# Substitutions in a minibinder for a GNAT acetyltransferase

The surface this binder covers includes the target's acidic N-terminal strand, the loop after it, and a neighbouring patch of aromatic, aliphatic and basic side chains. The target is a GNAT family acetyltransferase from Salibacterium, and the binder is a helical miniprotein of 74 residues.

Target sequence: MEELFDEEDVRSVFFLIRQLRPRLHEEEYIKAVRRMQQEGYRLFAWKEEGTFTAAAGLRFQENLYNGRHVWLDDFVTDERKRSQGIGRKALSDIESFAALHGAERVVLSSGLERTQAHSFYENKMNYGKKSFVFTSARLDEKGGRQ

Starting binder: GLESLFEEFARFAVRFFRERGLDPRSGLRQVAFRVEAEKAFAEERPELEEAFRRDPWDDARALRVAREYARAQQ

Modelled complex:
């Protein structure tokens, strides 16, 4: 488990992040991560045999609903490395890191279409579904064309 | 104050890694190695454990100070 800070390192896992966010362009990704890192976003990666196989972007948060927690913004394992337990190990490492720094929970949302991820979180990691996530229309489009 | 502790940790961490034949910038990148340096420093400064374990903003600032110091020592 490594923490990634510099632009070169952040760029080195874009090939994983793009599997999760296939419409994201590399320079857009770099710019966003570098900005988010100034605001508490932290990027981690896991290697096997010198190659990155998983990546996670997370934040330490506190709110009245979840208390002190880690929000797991981005979590991806290399699609070419299925059936190797990489996701379980990486999420377990995240949970241990979160607990070390006083977080009571790890929290995330997962897109409605990601049924294999849902099974992983619920059946392998014993995560519970607690809430729906509701999203507004884009605010720059609320005025409509008319 | 906490900023003084971050500077003390930065100096300790660079020394800790160098004594073990590790590049300090690489040591700070590897979470397991960084945690070992933090534990060793906490034996000298127990208040640091509270700062790193209970306040993730202080952890991130302490790590930034250590990384900047390690870069300057090249």
């Amino acid at each position: 488990m490594e923490e990634l800070f510099d632009e070169e390192d952040v760029r080195s896992v874009f090939f994983l992040i793009r599997q999760l966010r296939p419409r994201l362009h590399e320079e857009e990704y770099i710019k966003a991560v570098r900005r988010m890192q100034q605001e508490g976003y932290r990027l981690f990666a896991w290697k096997e045999e010198g190659t990155f196989t998983a990546a996670a972007g997370l934040r330490f948060q506190e709110n009245l609903y979840n208390g002190r927690h880690v929000w797991l913004d981005d979590f991806v394992t290399d699609e070419r490395k299925r059936s190797q337990g990489i996701g379980r190990k990486a999420l377990s490492d995240i949970e241990s890191f979160a607990a070390l720094h006083g977080a009571e929970r790890v929290v995330l949302s997962s897109g409605l279409e990601r049924t294999q991820a849902h099974s992983f979180y619920e059946n392998k990691m014993n995560y519970g579904k607690k809430s729906f996530v509701f999203t507004s229309a884009r605010l720059d489009e609320k005025g409509g064309r008319q | 104050g906490l900023e003084s502790l971050f500077e003390e940790f930065a100096r300790f961490a660079v020394r800790f890694f160098r004594e073990r034949g590790l590049d300090p910038r690489s040591g700070l990148r590897q979470v397991a190695f960084r945690v070992e340096a933090e534990k060793a420093f906490a034996e000298e400064r127990p208040e640091l454990e509270e700062a790193f374990r209970r306040d993730p903003w202080d952890d991130a600032r302490a790590l930034r100070v250590a990384r900047e110091y390690a870069r300057a020592q090249q």

Every structure and binding outcome here comes from computation, with nothing measured. Each variant is built on, and compared with, the working design, meaning the best one so far.

## Val31 to Met

What does Val31 to Met do to binding? It is predicted to impair it severely.

Val31, in helix 3, nestles against the target's Met1, Glu2, Phe44 and Phe97, and its backbone hydrogen-bonds to that of Met1. With methionine, no reliable complex emerges. The site probably suits a compact, branched side chain better than a long one.

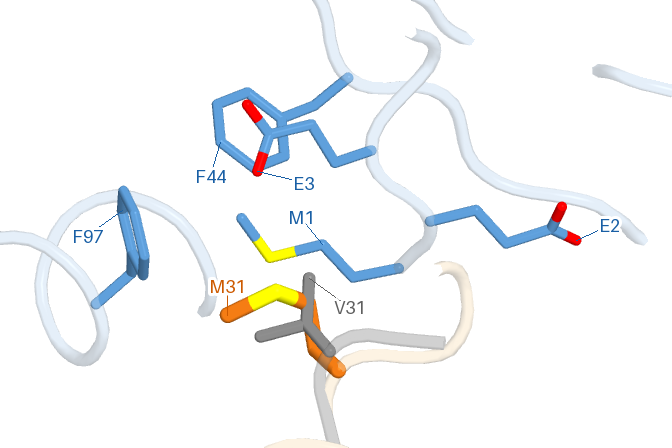
Val31 to Met, with the old side chain gray, the new one orange, and target residues including Met1, Phe44 and Phe97 blue. Only one of the repeated predictions is pictured each time, with dashes for its possible hydrogen bonds; the text goes by what most predictions agree on, which may be fewer bonds.

## Arg34 to Glu

Does changing the binder's Arg34 to Glu make it weaker? Yes, it is predicted to be far weaker.

The arginine forms a salt bridge with target Glu3, despite lying near the positive target Arg42. The variant cannot be placed with confidence, plausibly because an attractive pair becomes two acids facing each other.

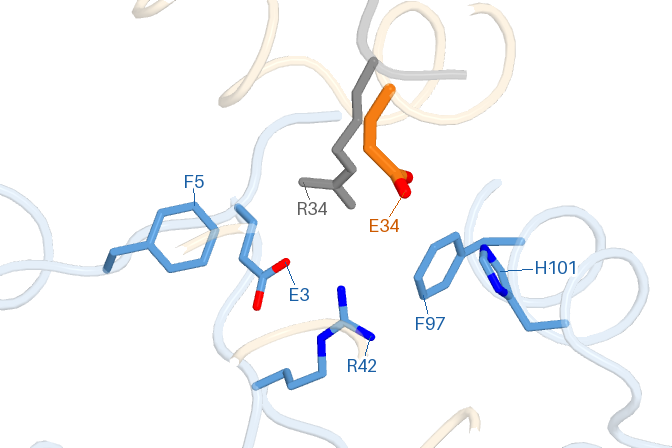
Binder Arg34 to Glu, with target Glu3, Phe5, Arg42, Phe97 and His101.

## Gln30 to Val and Arg67 to Gly

Would you keep or drop Gln30 to Val with Arg67 to Gly? Drop the pair, since predicted binding suffers.

At loop position 30, valine still rests against target Glu2 but loses glutamine's hydrogen bond to it. In helix 5, glycine gives up both packing against target Phe5 and a salt bridge to target Asp6, and may loosen the helix. Contacts also shift elsewhere, and neither substitution can be blamed alone.

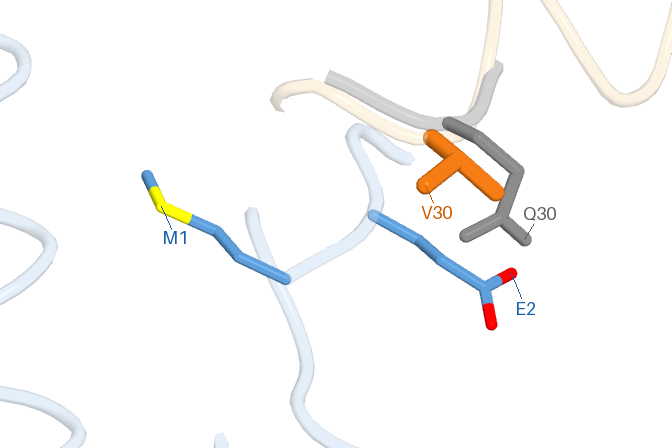
Gln30 to Val, beside target Met1 and Glu2.

## Arg54 to Ile

Is Arg54 to Ile likely to make the binder stickier? No, it is expected to be less sticky.

Arg54, in helix 4, makes a backbone hydrogen bond with target Arg68, while isoleucine finds no lasting partner. The binder's Trp57 also moves from target Glu39 and Gly40 to target Phe60 and Arg68. The lost bond or this rearrangement could be responsible.

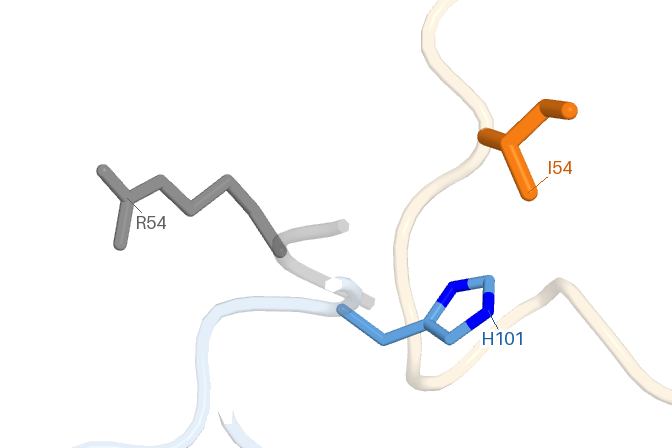
Arg54 to Ile near target His101, with the old binder laid onto the new pose.

## Arg34 to Met and Pro56 to Asp

After the binder substitutions Arg34 to Met and Pro56 to Asp, does binding go down? Yes, predicted binding falls steeply.

Methionine cannot reproduce the salt bridge to target Glu3, and aspartate puts a charge where proline, in helix 5, lies against target Phe60. No dependable binding mode remains, and either change could account for that.

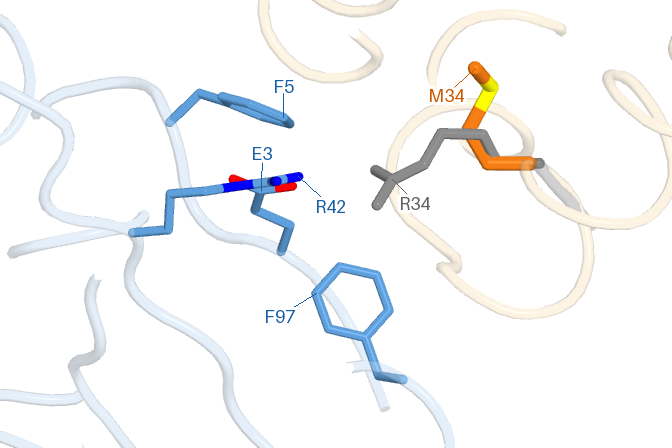
Binder Arg34 to Met, with target Glu3, Phe5, Arg42 and Phe97.

## Asp59 to Glu

Does Asp59 to Glu leave binding intact? Yes, and it improves predicted binding, so Glu59 joins the working design.

Both acids, in helix 5, pair with target Arg42 and lean on target His101. Glutamate, one carbon longer, adds a hydrogen bond to that histidine. The binder's Pro56 now meets the histidine too, and its Arg53 gains a backbone hydrogen bond with target Arg68. The extra reach may let this region settle more comfortably.

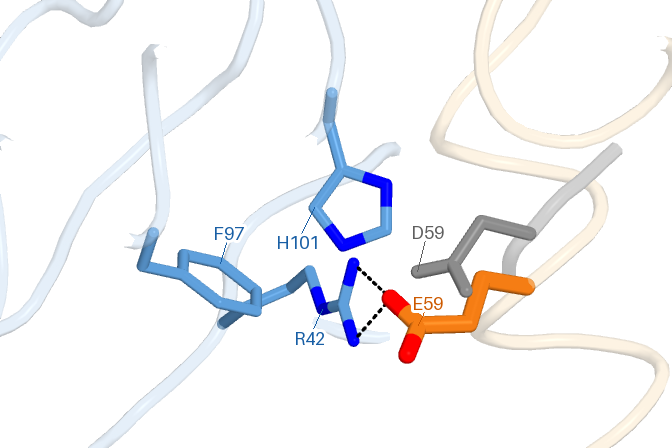
Asp59 to Glu, with target Arg42, Phe97 and His101.

## Phe52 to Glu

How does binding fare with Phe52 to Glu? It is heavily impaired in the prediction.

Phe52, in helix 4, lies against target His101, and the glutamate variant has no convincing placement. Trading an aromatic ring for a charge may disturb both this contact and the binder's own packing.

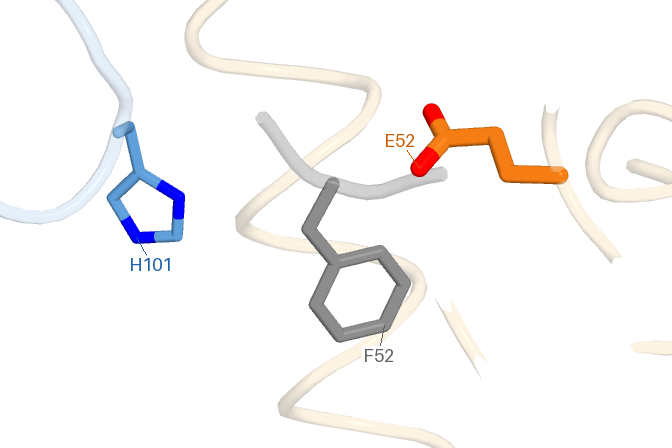
Phe52 to Glu near target His101, with the variant laid onto the earlier pose.

## Leu28 to Gly

Might Leu28 to Gly give a weaker binder? Yes, a much weaker one, as modelled.

Leucine, in helix 2, only grazes target Phe5, as does glycine. The binder's Arg25 loses its salt bridge to target Asp6, but the direct contacts hardly explain so large a drop. Flexible glycine may destabilise the helix.

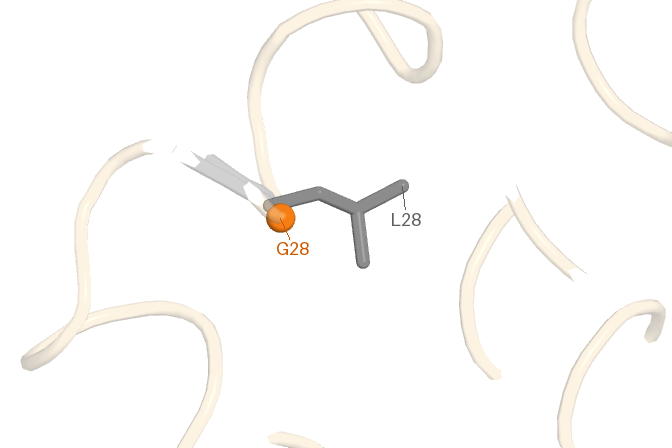
Leu28 to Gly, with no target residue close enough to draw.

## Leu63 to Ala and Arg67 to Leu

Is Leu63 to Ala with Arg67 to Leu one to keep or drop? Keep it: predicted binding improves, and both enter the working design.

In helix 5, Leu63 only brushes target Glu3, Phe5 and Arg42, whereas alanine packs against Phe5. Leu67 retains arginine's contact with that ring but loses the salt bridge to target Asp6. The binder's Pro56 and Trp57 gain contacts with target Arg42, while Glu59 loses its hydrogen bond to target His101. The helix may seat better with this nonpolar pair, though neither substitution can take sole credit.

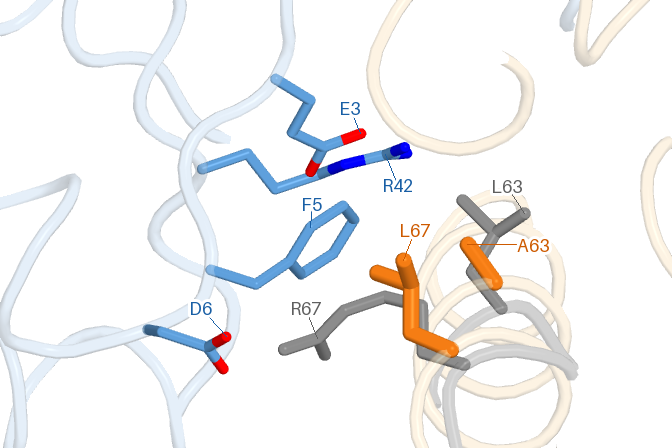
Leu63 to Ala and Arg67 to Leu, with target Glu3, Phe5, Asp6 and Arg42.

## Arg64 to Ser

Should Arg64 to Ser make the binder stickier? No, predicted binding is about the same, and Arg64 stays.

Both residues contact target Phe5 from helix 5, suggesting that this contact does not need a long side chain. The binder's Trp57 meanwhile trades target Arg42 for target Gln38.

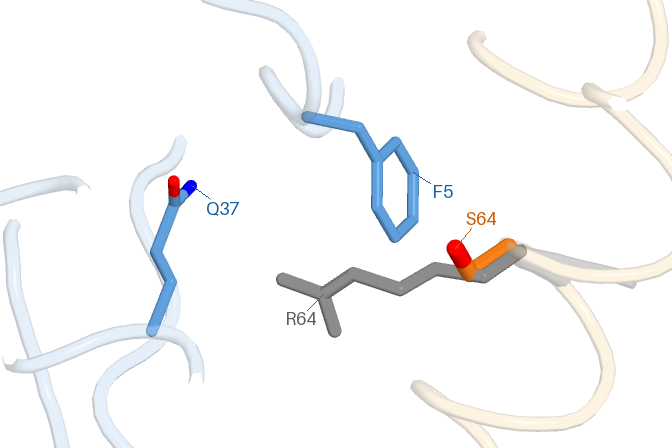
Arg64 to Ser, with target Phe5 and Gln37.

## Trp57 to Asn

Does binding go down after Trp57 to Asn? No, it is predicted to go up, and Asn57 is carried forward.

Tryptophan, in helix 5, lies across target Gln37, Gly40 and Arg42, while asparagine merely skims Gly40. The contacts do not explain the gain. The bulky ring changes partners from variant to variant, so it may never fit this polar edge well.

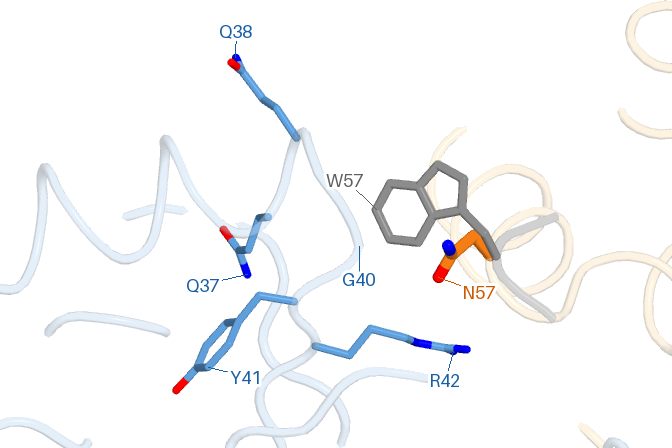
Trp57 to Asn, with target residues including Gln37, Gly40 and Arg42.

## Arg34 to Val

Is binding intact after changing the binder's Arg34 to Val? No, predicted binding is badly impaired.

Arginine here both packs against target Glu3 and pairs with its charge. Valine, short and neutral, yields no trustworthy complex. Together with the glutamate and methionine variants, this suggests a need for positive charge on a long side chain.

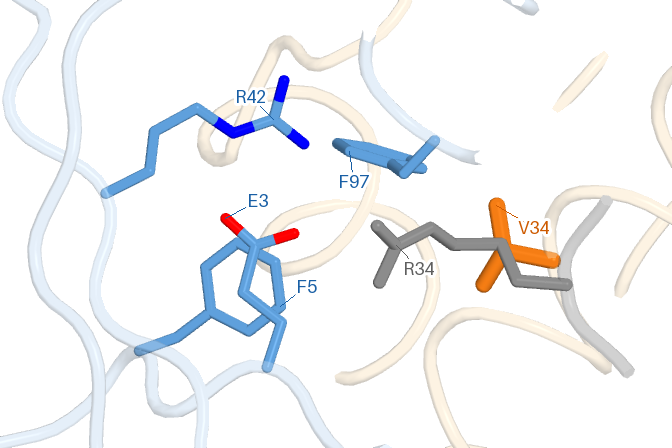
Binder Arg34 to Val, laid onto the earlier pose, with target Glu3, Phe5, Arg42 and Phe97.

## Arg29 to Met

What is the binding outcome of Arg29 to Met? A large loss is predicted.

From helix 2, Arg29 forms salt bridges with target Glu2 and Asp9, and its backbone bonds to that of target Glu3. The variant's position on the target is uncertain. Methionine is also long and flexible, so the missing charge is the likely cause.

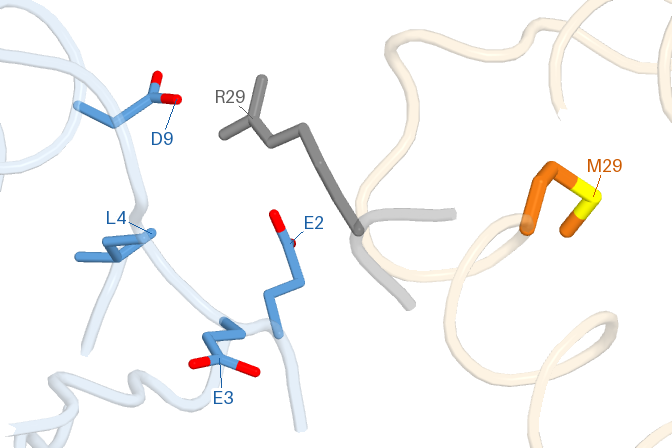
Arg29 to Met, laid onto the earlier pose, with target Glu2, Glu3, Leu4 and Asp9.

## Lys39 to Leu

Does Lys39 to Leu weaken the binder? Yes, computed binding is far weaker.

Lys39, in helix 3, makes only glancing contact with target Leu100, yet the variant has no credible docked arrangement. The contacts leave this unexplained, though lysine might support the binder's fold or complement the target's acidity.

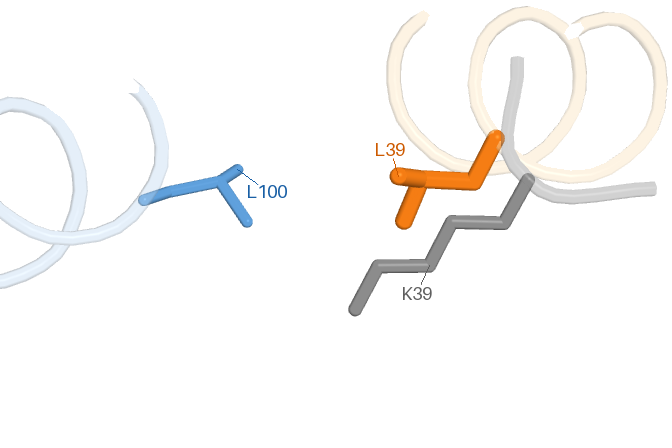
Lys39 to Leu, laid onto the earlier pose, with target Leu100.

## Arg64 to Glu

Would you keep Arg64 to Glu or drop it? Either would do, as predicted binding hardly shifts. The working design retains arginine.

Glutamate preserves the contact with target Phe5 and removes a positive charge near the target's own Arg34. As with serine, charge seems to matter little here.

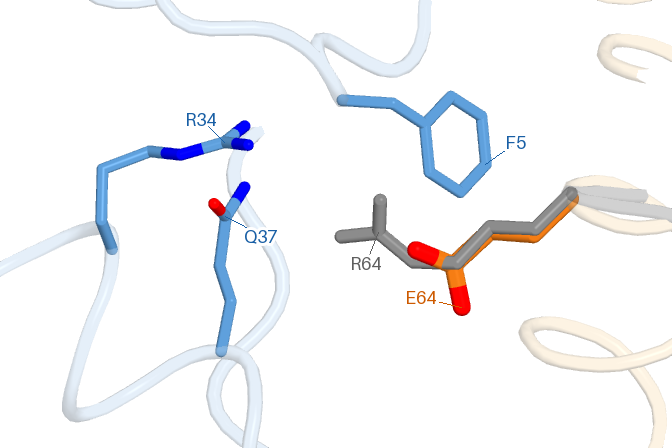
Arg64 to Glu, with the target's Phe5, Arg34 and Gln37.

## Phe52 to Glu in the Asn57 design

Is Phe52 to Glu likely to make this later working design stickier? No, it is predicted to be less sticky, so Phe52 stays.

Phenylalanine now scarcely reaches target His101, and glutamate holds no steady contact. Elsewhere, binder Arg34 loses its packing against target Glu3, binder Arg53 its bond with target Arg68, and binder Pro56 its contact with target His101. These scattered losses suggest that the ring supports the binder's shape.

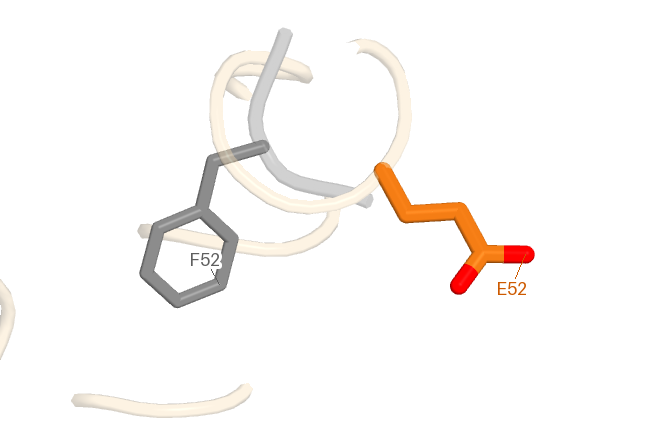
Phe52 to Glu, with the old binder laid onto the new pose and no target residue close enough to draw.

## The highest-ranked design

The best design carries Trp57 to Asn, Asp59 to Glu, Leu63 to Ala and Arg67 to Leu. Its interface is confidently modelled, and its predicted binding is far better than that of the start.

Final binder: GLESLFEEFARFAVRFFRERGLDPRSGLRQVAFRVEAEKAFAEERPELEEAFRRDPNDEARAARVALEYARAQQ

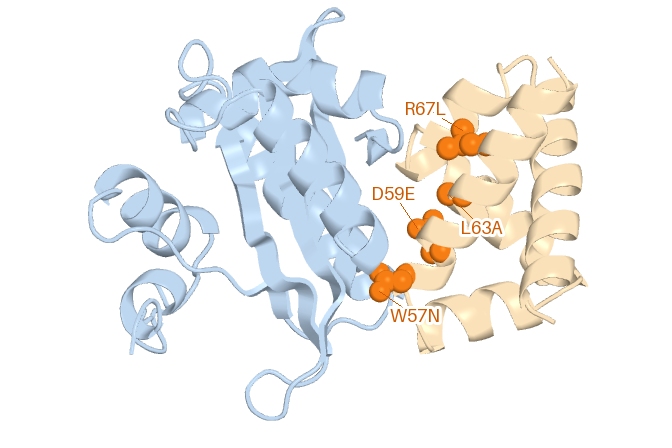
The final complex, with the target pale blue, the binder pale orange, and side chains that differ from the start as orange spheres.

## What this target wants

The predictions favor long, positive side chains facing the target's acidic N-terminal region: binder Arg29 for target Glu2 and Asp9, and binder Arg34 for target Glu3. Between them, they favor compact Val31 against target Phe44 and Phe97.

Along helix 5, they favor Glu59 beside target Arg42 and His101, asparagine over tryptophan at binder position 57, and Ala63 with Leu67 against target Phe5. Binder position 64 tolerates arginine, serine or glutamate.

They argue against removing the charge at binder positions 29 or 34, or putting methionine at 31. They also favor retaining the binder's Leu28, Lys39, Phe52 and Arg54, whose modest target contacts understate the predicted cost of the substitutions tried there.